The surface covered by the binder ran along the target's N-terminal strand and across the neighbouring helices, a hydrophobic patch with charged residues at its edges. The target was a RelE/ParE family toxin of a type II toxin-antitoxin system from Sphingobacteriaceae, and the binder was a 126-residue nanobody. All structures and outcomes here are a model's predictions, plausible but never checked by measurement.

Target sequence: MAKRLVISKKAYTDIDKIVEFNNYRNKSKTYSEKFIKNLQKQLTLLVKHPLIGKHTDMPDTLLLVWDNYYIFYIDNEDTIEIRSIYHQRENVPFK

Starting nanobody: EVQLVESGGGLVQPGGSLRLSCAASGRTQGLLTMAWFRQAPGQEREFVAGIDLLEGRILYADSVRGRFTNSRDNSKNTLYLQMNSLRAEDTAVYYCAAARSVRLGEIPGLEDIDYWGQGTLVTVSS

Co-folded model of the target and the binder:
Amino acid sequence: MAKRLVISKKAYTDIDKIVEFNNYRNKSKTYSEKFIKNLQKQLTLLVKHPLIGKHTDMPDTLLLVWDNYYIFYIDNEDTIEIRSIYHQRENVPFK
Amino acid sequence: EVQLVESGGGLVQPGGSLRLSCAASGRTQGLLTMAWFRQAPGQEREFVAGIDLLEGRILYADSVRGRFTNSRDNSKNTLYLQMNSLRAEDTAVYYCAAARSVRLGEIPGLEDIDYWGQGTLVTVSS
Repeated sequence: MAKRLVISKKAYTDIDKIVEFNNYRNKSKTYSEKFIKNLQKQLTLLVKHPLIGKHTDMPDTLLLVWDNYYIFYIDNEDTIEIRSIYHQRENVPFK
Repeated sequence: EVQLVESGGGLVQPGGSLRLSCAASGRTQGLLTMAWFRQAPGQEREFVAGIDLLEGRILYADSVRGRFTNSRDNSKNTLYLQMNSLRAEDTAVYYCAAARSVRLGEIPGLEDIDYWGQGTLVTVSS
């Protein structure tokens, strides 16, 4: 039985900010379109293999490191919830 | 926020065809599911066809399988429903739906849908 993958409102906003930042910086949508395509591939991998991320100090919170990004997620019995997405140079709440 | 705008509804004779379109705009990059639901008078909304935005897998309700074709523009902003061999039972308001969640290989429930369009009426009548 496949788990439900959910993008939280926070992570939804994080994705939008990453897209807006890169569109502005690059004056093009090309990078953001590749970013979204590759993110979708990572989320597909995550839903199929929920334990590929690292454990963190927070209960049930896992970290997937991908390219220049940190993806924080919670792996529950029925649900995998993407909690936040940070660029690796941002202040993140983990060691 | 996401805005969904349906078009293509109308009156058609039994056995006829219609093509519905759903244009999505706004913050669409985090969507994981797009789907068509329909609601006939006196009934609850029911799933018709859907696509996951991770693998592109398309699912159909049994009642429309083989008659309806769901597809999506490569730009990921427009969902289409080609409806062939229409029957009186297909008469309903058709709604575009989108969600920030997905369960791969499974039909989404009403409670999973985050965004709804306003609907487009399809009437199949002699």

Numbering was sequential along each chain, with no antibody scheme applied. Each round made one substitution in the baseline, the best design up to that point.

Round 1 put proline in place of Leu53, in the binder's CDR2. My guess from the prediction was that it weakened binding. Proline kept leucine's backbone hydrogen bond to target Gln40, but over in CDR1, binder Arg27 lost its backbone hydrogen bond to target Tyr12 and its packing against Tyr12 and Asp16. The proline ring restricts the backbone, so it may have shifted how the whole nanobody sat. Leucine stayed.

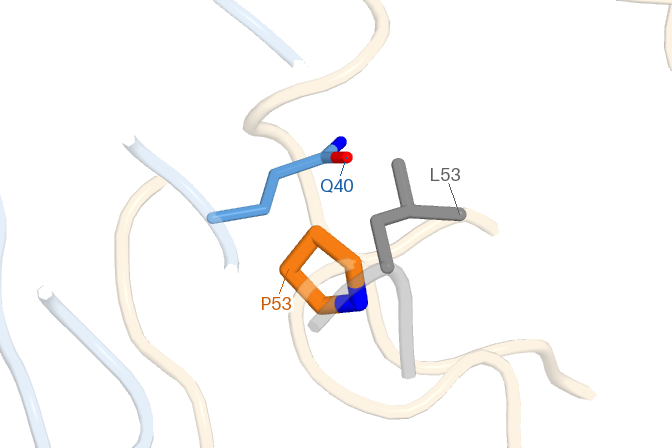
Proline in place of binder Leu53 beside target Gln40, with the old side chain gray, the new one orange and target residues blue. These views use one predicted model apiece and draw its polar contacts as dashes; the text goes by what most predictions agree on, which may be fewer bonds.

Round 2 put arginine in place of Leu54, also in CDR2. This binder was predicted to be a far weaker hit than the baseline. Leucine had rested against target Gln40 and Leu43, whereas the variant could not be placed reliably. A long, charged side chain probably suited this partly hydrophobic helix face poorly.

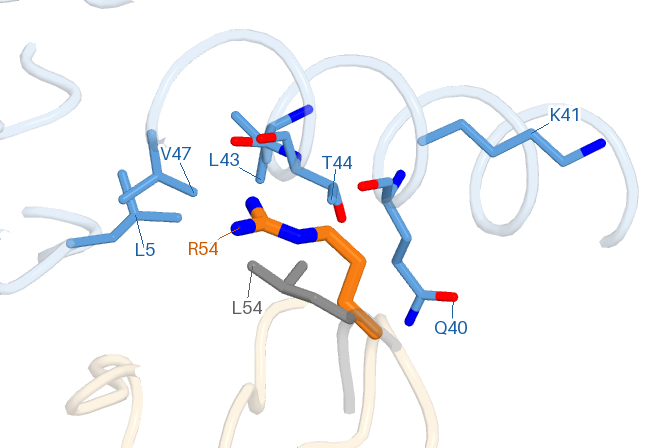
Arginine in place of binder Leu54, laid onto the earlier design's pose, near target Gln40, Lys41, Leu43 and Thr44.

Round 3 put arginine in place of Gly30, in CDR1. Taken alone, the variant was expected to bind much less tightly than the baseline. Glycine had only grazed target Ile7, Tyr12 and Ile15. Arginine hydrogen-bonded to the Ile7 backbone and lay against Tyr12, and binder Leu54 and Leu104 gained packing. However, binder Arg27 again lost its backbone hydrogen bond and packing, and binder Arg103 came close to the like charge of target Arg4. Making room for a large side chain seemed to have disturbed the fit.

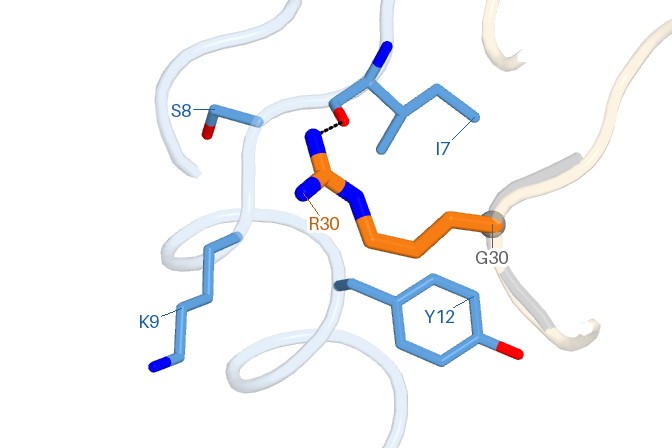
Arginine in place of binder Gly30, with the old binder laid onto the new pose, near target Ile7, Ser8, Lys9 and Tyr12.

Round 4 put tyrosine in place of Arg103, in CDR3. On a quick pass, it seemed to hurt predicted binding badly. Arginine had lain along target Arg4 and formed a salt bridge with Asp78, and tyrosine kept only the Arg4 contact. The missing positive charge, the rigid ring or both could have been responsible.

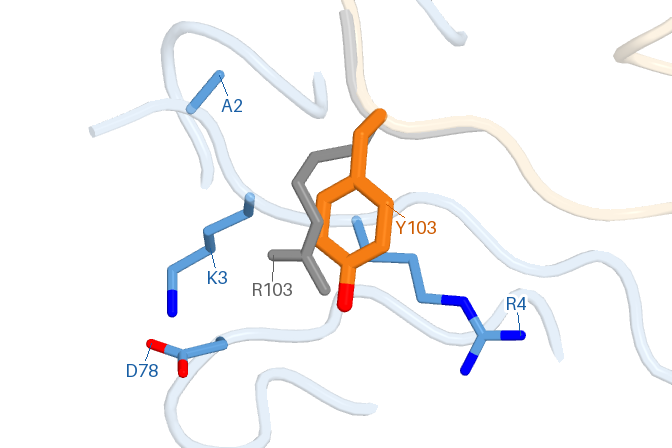
Tyrosine in place of binder Arg103, near target Ala2, Lys3, Arg4 and Asp78.

Round 5 put valine in place of Glu106, in CDR3. Under this substitution, the modelled interface became stronger. Neither side chain made a lasting contact with the target, so direct contacts did not explain the gain. An effect on the loop's shape or charge was possible. Val106 was carried forward into the new baseline.

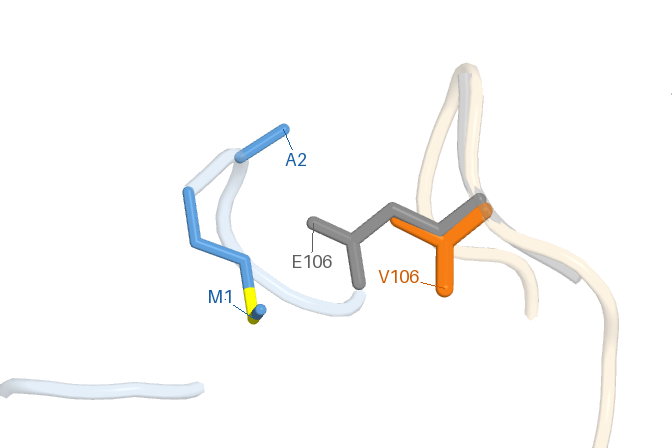
Valine in place of binder Glu106, shown with target Met1 and Ala2.

Round 6 put methionine in place of Arg100, in CDR3. The predicted binding verdict was neutral. Methionine kept the main-chain hydrogen bond with target Ile7 and the packing against Tyr12, but lost arginine's additional hydrogen bond to the Ile7 backbone. Binder Val102 gained contact with target Leu5. Backbone pairing and a long side chain against the ring apparently mattered more than charge here. The baseline kept arginine.

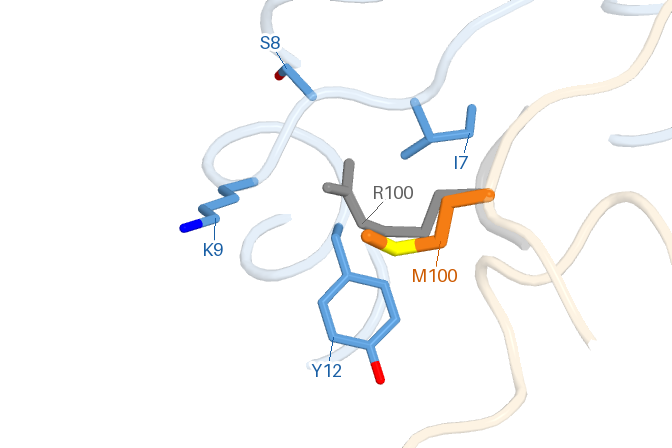
Methionine in place of binder Arg100, near target Ile7, Ser8, Lys9 and Tyr12.

Round 7 put aspartate in place of Leu54. Going by the model, my guess was that it greatly weakened binding. Where leucine had met target Gln40 and Leu43, aspartate left the complex with no dependable arrangement. Both charges had now fared badly at this CDR2 position, perhaps because a charged group gives up water at a cost that a nonpolar neighbour cannot repay.

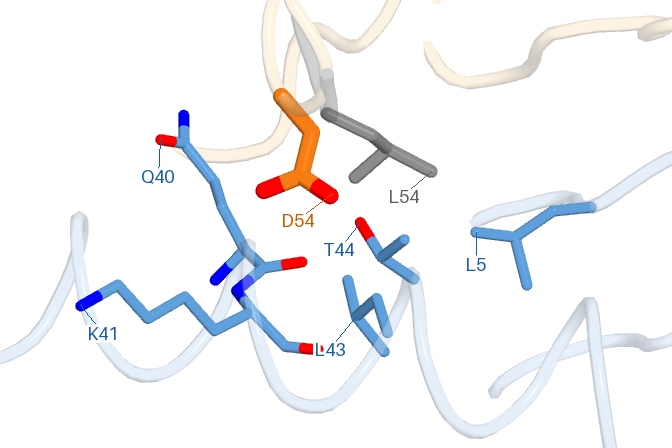
Aspartate in place of binder Leu54, laid onto the earlier design's pose, near target Leu5, Gln40, Leu43 and Thr44.

Round 8 put tryptophan in place of Arg103. The resulting binder was computed to be a much weaker hit. In the current baseline, this CDR3 arginine touched target Met1 and Arg4, hydrogen-bonded to the Ala2 backbone and paired with Asp78. With tryptophan, the model settled on no convincing pose. As with tyrosine, a bulky neutral ring appeared to be a poor substitute for a flexible, positive chain.

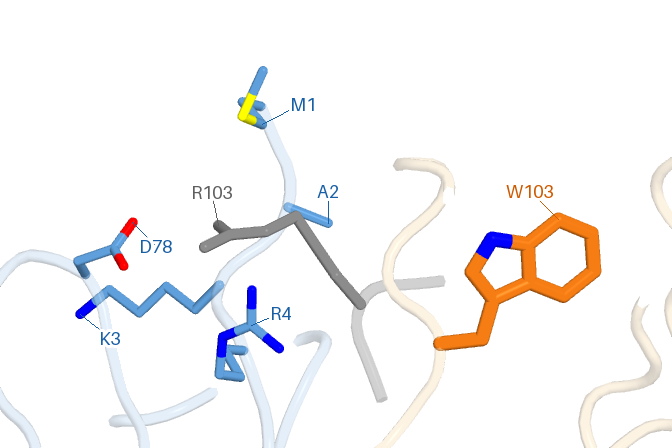
Tryptophan in place of binder Arg103, laid onto the earlier design's pose, near target Met1, Ala2, Arg4 and Asp78.

Round 9 put glycine in place of Leu32, in CDR1. On its own, this variant was predicted to bind far less tightly. Leucine had covered target Leu5 and Ile7, and glycine had no stable contact at all. Binder Leu54 and Val102 picked up contacts with Leu5, but these apparently could not replace a hydrophobic side chain seated on the strand.

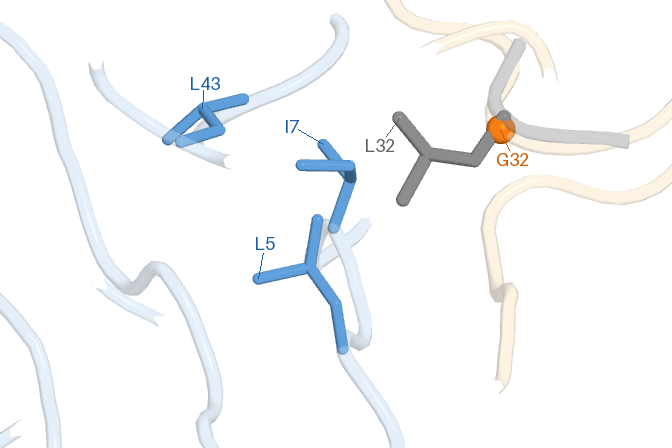
Glycine in place of binder Leu32, near target Leu5, Ile7 and Leu43.

Round 10 put proline in place of Leu53 again, now alongside Val106. A quick look at the prediction suggested that it hurt binding severely. Leucine had made its backbone hydrogen bond to target Gln40, but this time the proline variant had no trustworthy pose. The direction matched round 1, consistent with CDR2 tolerating a constrained backbone poorly, though the contacts did not explain the larger drop.

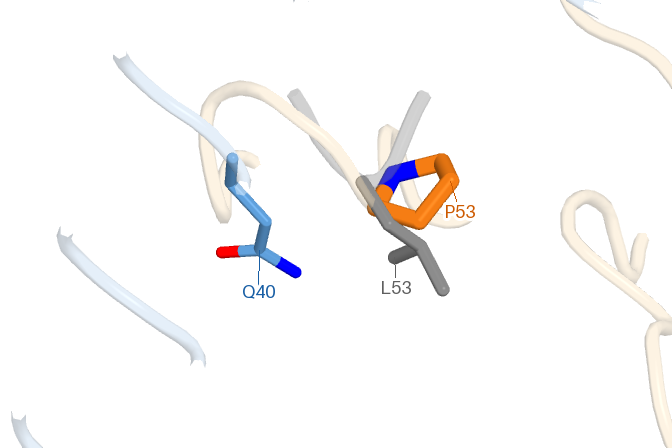
Proline in place of binder Leu53, beside target Gln40.

Round 11 put phenylalanine in place of Ser101, in CDR3. With it, the predicted interface became weaker. Serine had fitted against target Arg4 and Val6. Phenylalanine kept only Arg4, although binder Val102 gained contact with target Leu5. Lying between residues that paired with the target strand, this position probably had little room for a ring.

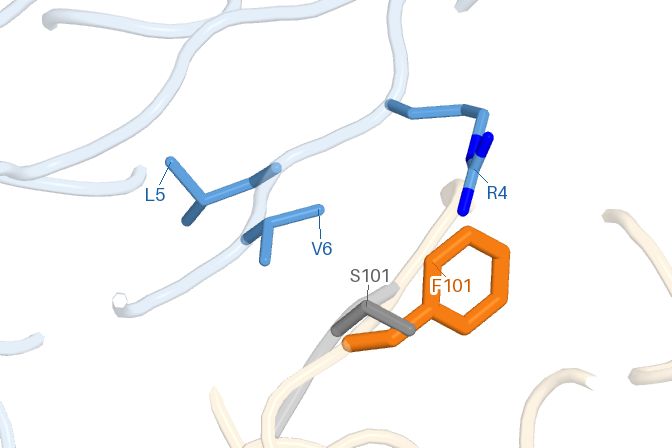
Phenylalanine in place of binder Ser101, near target Arg4, Leu5 and Val6.

Round 12 put serine in place of Gln29, in CDR1. The computed verdict on binding was favorable. Glutamine had touched target Val19 and Ile36, while serine touched only Ile36, so added contact did not account for the gain. A smaller polar group may have been easier to accommodate beside these hydrophobic helix residues. Ser29 joined Val106 in the baseline.

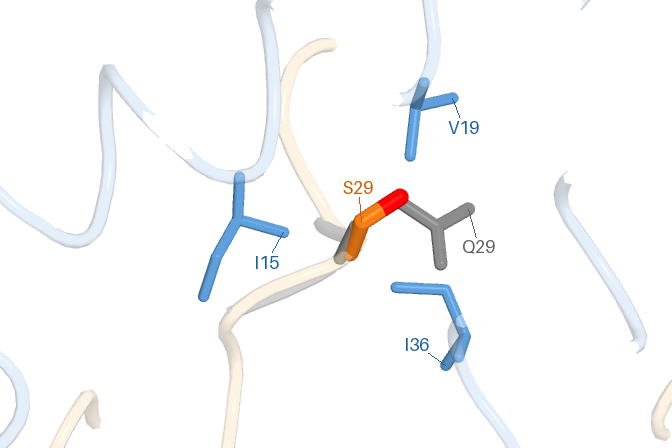
Serine in place of binder Gln29, near target Ile15, Val19 and Ile36.

Round 13 put lysine in place of Arg103. My reading of the prediction was that it left binding about unchanged. Lysine kept the contact with target Arg4 but lost those with Met1 and Ala2, as well as the Asp78 salt bridge. The bridge itself therefore looked dispensable. What lysine shared with arginine, and both aromatic residues lacked, was a slender, flexible chain with a positive charge. Arginine was retained.

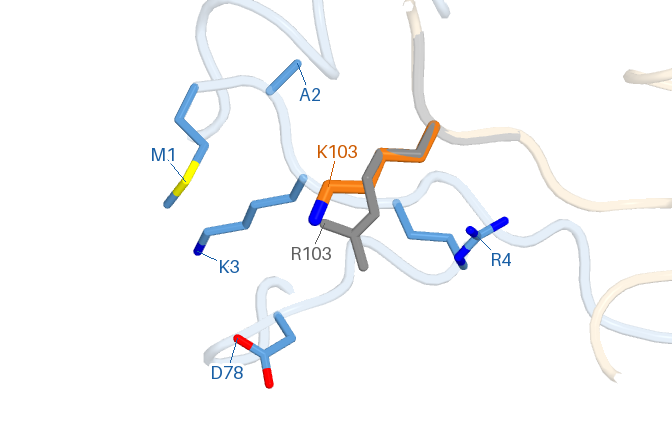
Lysine in place of binder Arg103, near target Met1, Ala2, Arg4 and Asp78.

Round 14 put glutamine in place of Val102, in CDR3. This binder came out as a weaker predicted hit. The main-chain hydrogen bond with target Leu5 survived, but the contacts along the helix shifted. Binder Leu53 lost its hydrogen bond to target Gln40, binder Leu54 gained a backbone hydrogen bond to Thr44, and binder Leu104 settled against Thr44 and Val47. Valine favors an extended backbone and is nonpolar, so it may have suited the strand pairing better.

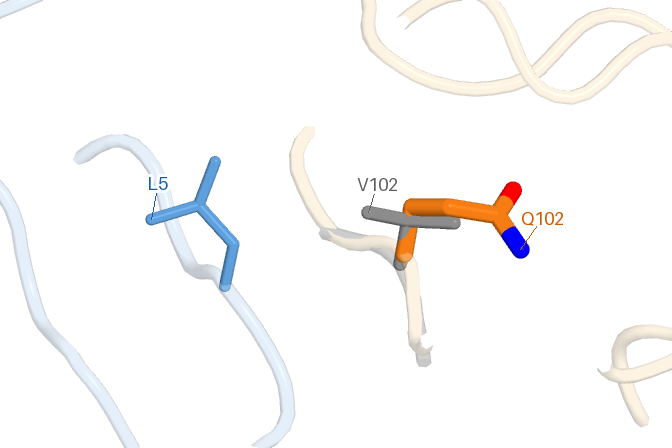
Glutamine in place of binder Val102, beside target Leu5.

Round 15 put phenylalanine in place of Gly30. Taken alone, the variant was modelled as binding less tightly. Where glycine had hardly reached the target, the ring nestled among target Ile7, Tyr12, Ile15, Ile36, Leu39, Gln40 and Leu43, while binder Ser29 lost contact with Ile36. Filling the hydrophobic pocket thus brought no net benefit. Together with the arginine result, this suggested that CDR1 relied on glycine's small size or backbone freedom.

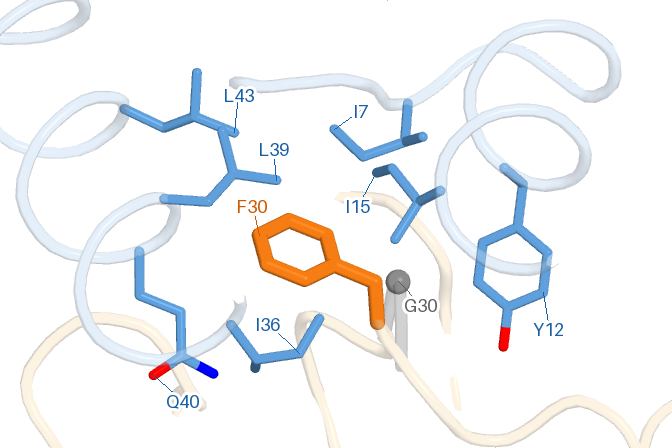
Phenylalanine in place of binder Gly30, among target Ile7, Tyr12, Ile15, Ile36, Leu39, Gln40 and Leu43.

Round 16 put phenylalanine in place of Leu54. At first pass, it seemed to do heavy damage to predicted binding. Leucine touched only target Gln40 in this baseline. Phenylalanine also reached Leu5, Ile7 and Leu43 and made a backbone hydrogen bond to Gln40, and binder Glu55 and Val102 gained contacts too. But binder Arg27 lost its hydrogen bond to target Tyr12 and both its packing and salt bridge with Asp16, while binder Arg103 approached the positive target Arg4. The ring probably tilted the nanobody, which implied that position 54 needed leucine's size as well as its nonpolar character.

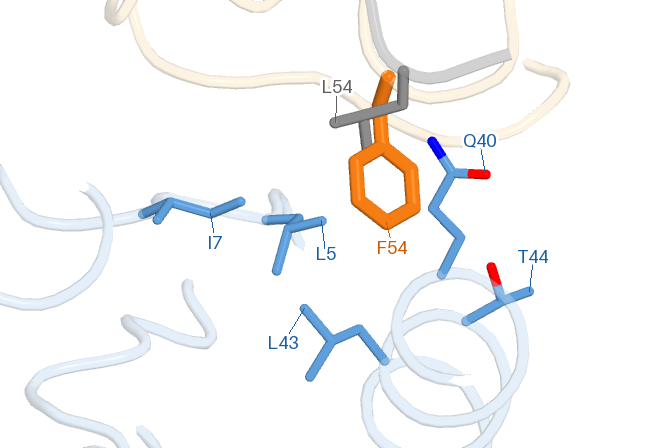
Phenylalanine in place of binder Leu54, with the old binder laid onto the new pose, near target Leu5, Ile7, Gln40 and Leu43.

Round 17 put serine in place of Leu32. Under this substitution, the interface was predicted to become far weaker. Leucine had shielded target Leu5 and Ile7, and with serine the model could not dock the nanobody with any certainty. Like glycine, serine was presumably too small to supply that hydrophobic cover.

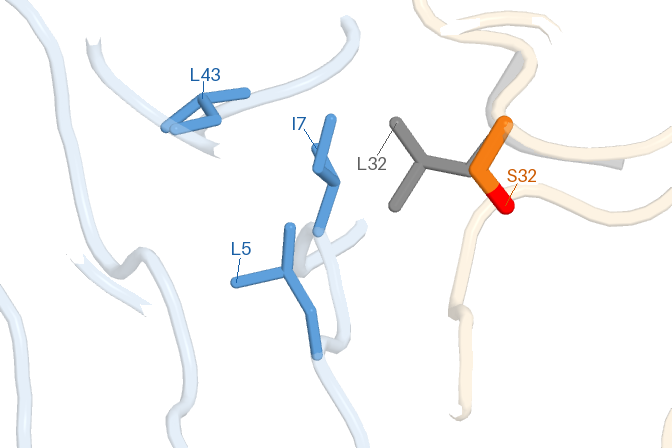
Serine in place of binder Leu32, laid onto the earlier design's pose, near target Leu5, Ile7 and Leu43.

Round 18 put valine in place of Tyr115, at the end of CDR3. The modelled binding verdict was neutral. Tyrosine had only brushed target Tyr12, and valine made no persistent contact. Binder Leu31 also lost its packing against Tyr12, which suggested that these rim contacts contributed little. The baseline kept tyrosine.

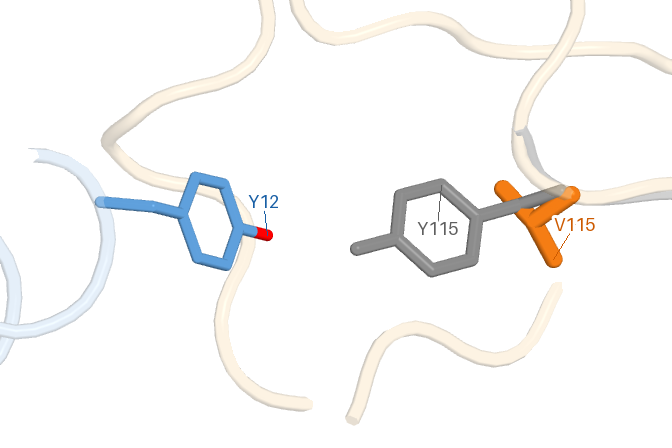
Valine in place of binder Tyr115, shown with target Tyr12.

Round 19 put tyrosine in place of Leu31, in CDR1. My guess from the model was that binding stayed about the same. Leucine had leaned on target Tyr12, which the new ring only skimmed. Meanwhile binder Val2 gained a backbone hydrogen bond to Tyr12, and binder Arg100 gained packing against target Ile7 and Lys9. These changes may have offset one another, and leucine stayed.

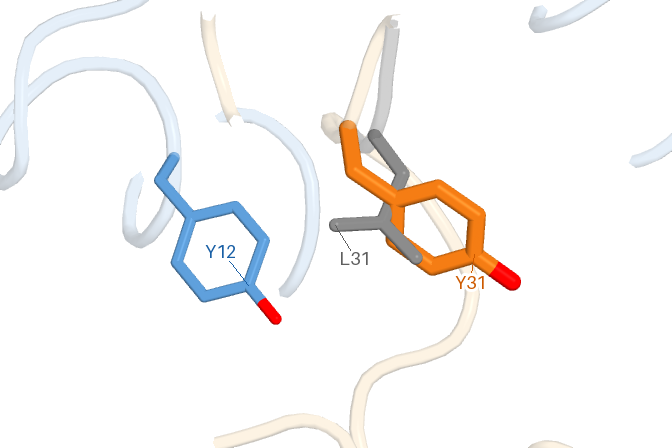
Tyrosine in place of binder Leu31, beside target Tyr12.

The best design overall was the baseline from round 12, with serine in place of Gln29 and valine in place of Glu106. It was predicted to bind better than the starting nanobody, and its interface was modelled with confidence.

Final nanobody: EVQLVESGGGLVQPGGSLRLSCAASGRTSGLLTMAWFRQAPGQEREFVAGIDLLEGRILYADSVRGRFTNSRDNSKNTLYLQMNSLRAEDTAVYYCAAARSVRLGVIPGLEDIDYWGQGTLVTVSS

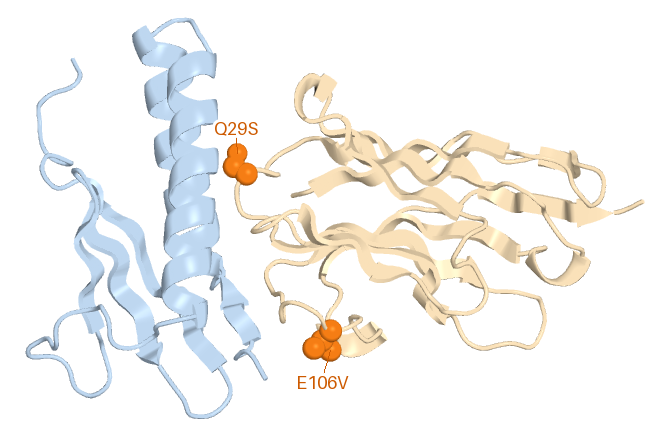
The whole final complex, with the target pale blue, the binder pale orange and the side chains that differ from the start as orange spheres.

Overall, the predictions favored a binder whose CDR3 backbone, at positions 100 and 102, paired with target Ile7 and Leu5. Along that stretch they favored a long side chain at 100, a small one at 101, valine at 102 and a flexible, positive residue at 103. They also favored leucine at binder position 32 over target Leu5 and Ile7, leucine at 54 against the helix at Gln40, and glycine at 30. Binder Arg27 lost contacts with target Tyr12 and Asp16 in several weaker variants, so it looked worth preserving. The salt bridges from binder Glu55 to target Lys48 and from binder Asp112 to target Arg4 were present in the final design but went untested.

The predicted gains came from serine at binder position 29 and valine at 106, neither of which added a contact of its own, while 31 and 115 tolerated the changes tried. The predictions argued against proline at 53, charge at 54, small residues at 32, glutamine at 102, arginine at 30, and aromatic rings at 30, 54, 101 or 103. On this surface, they favored keeping all three loops seated together over enlarging any one side chain to touch more of the target.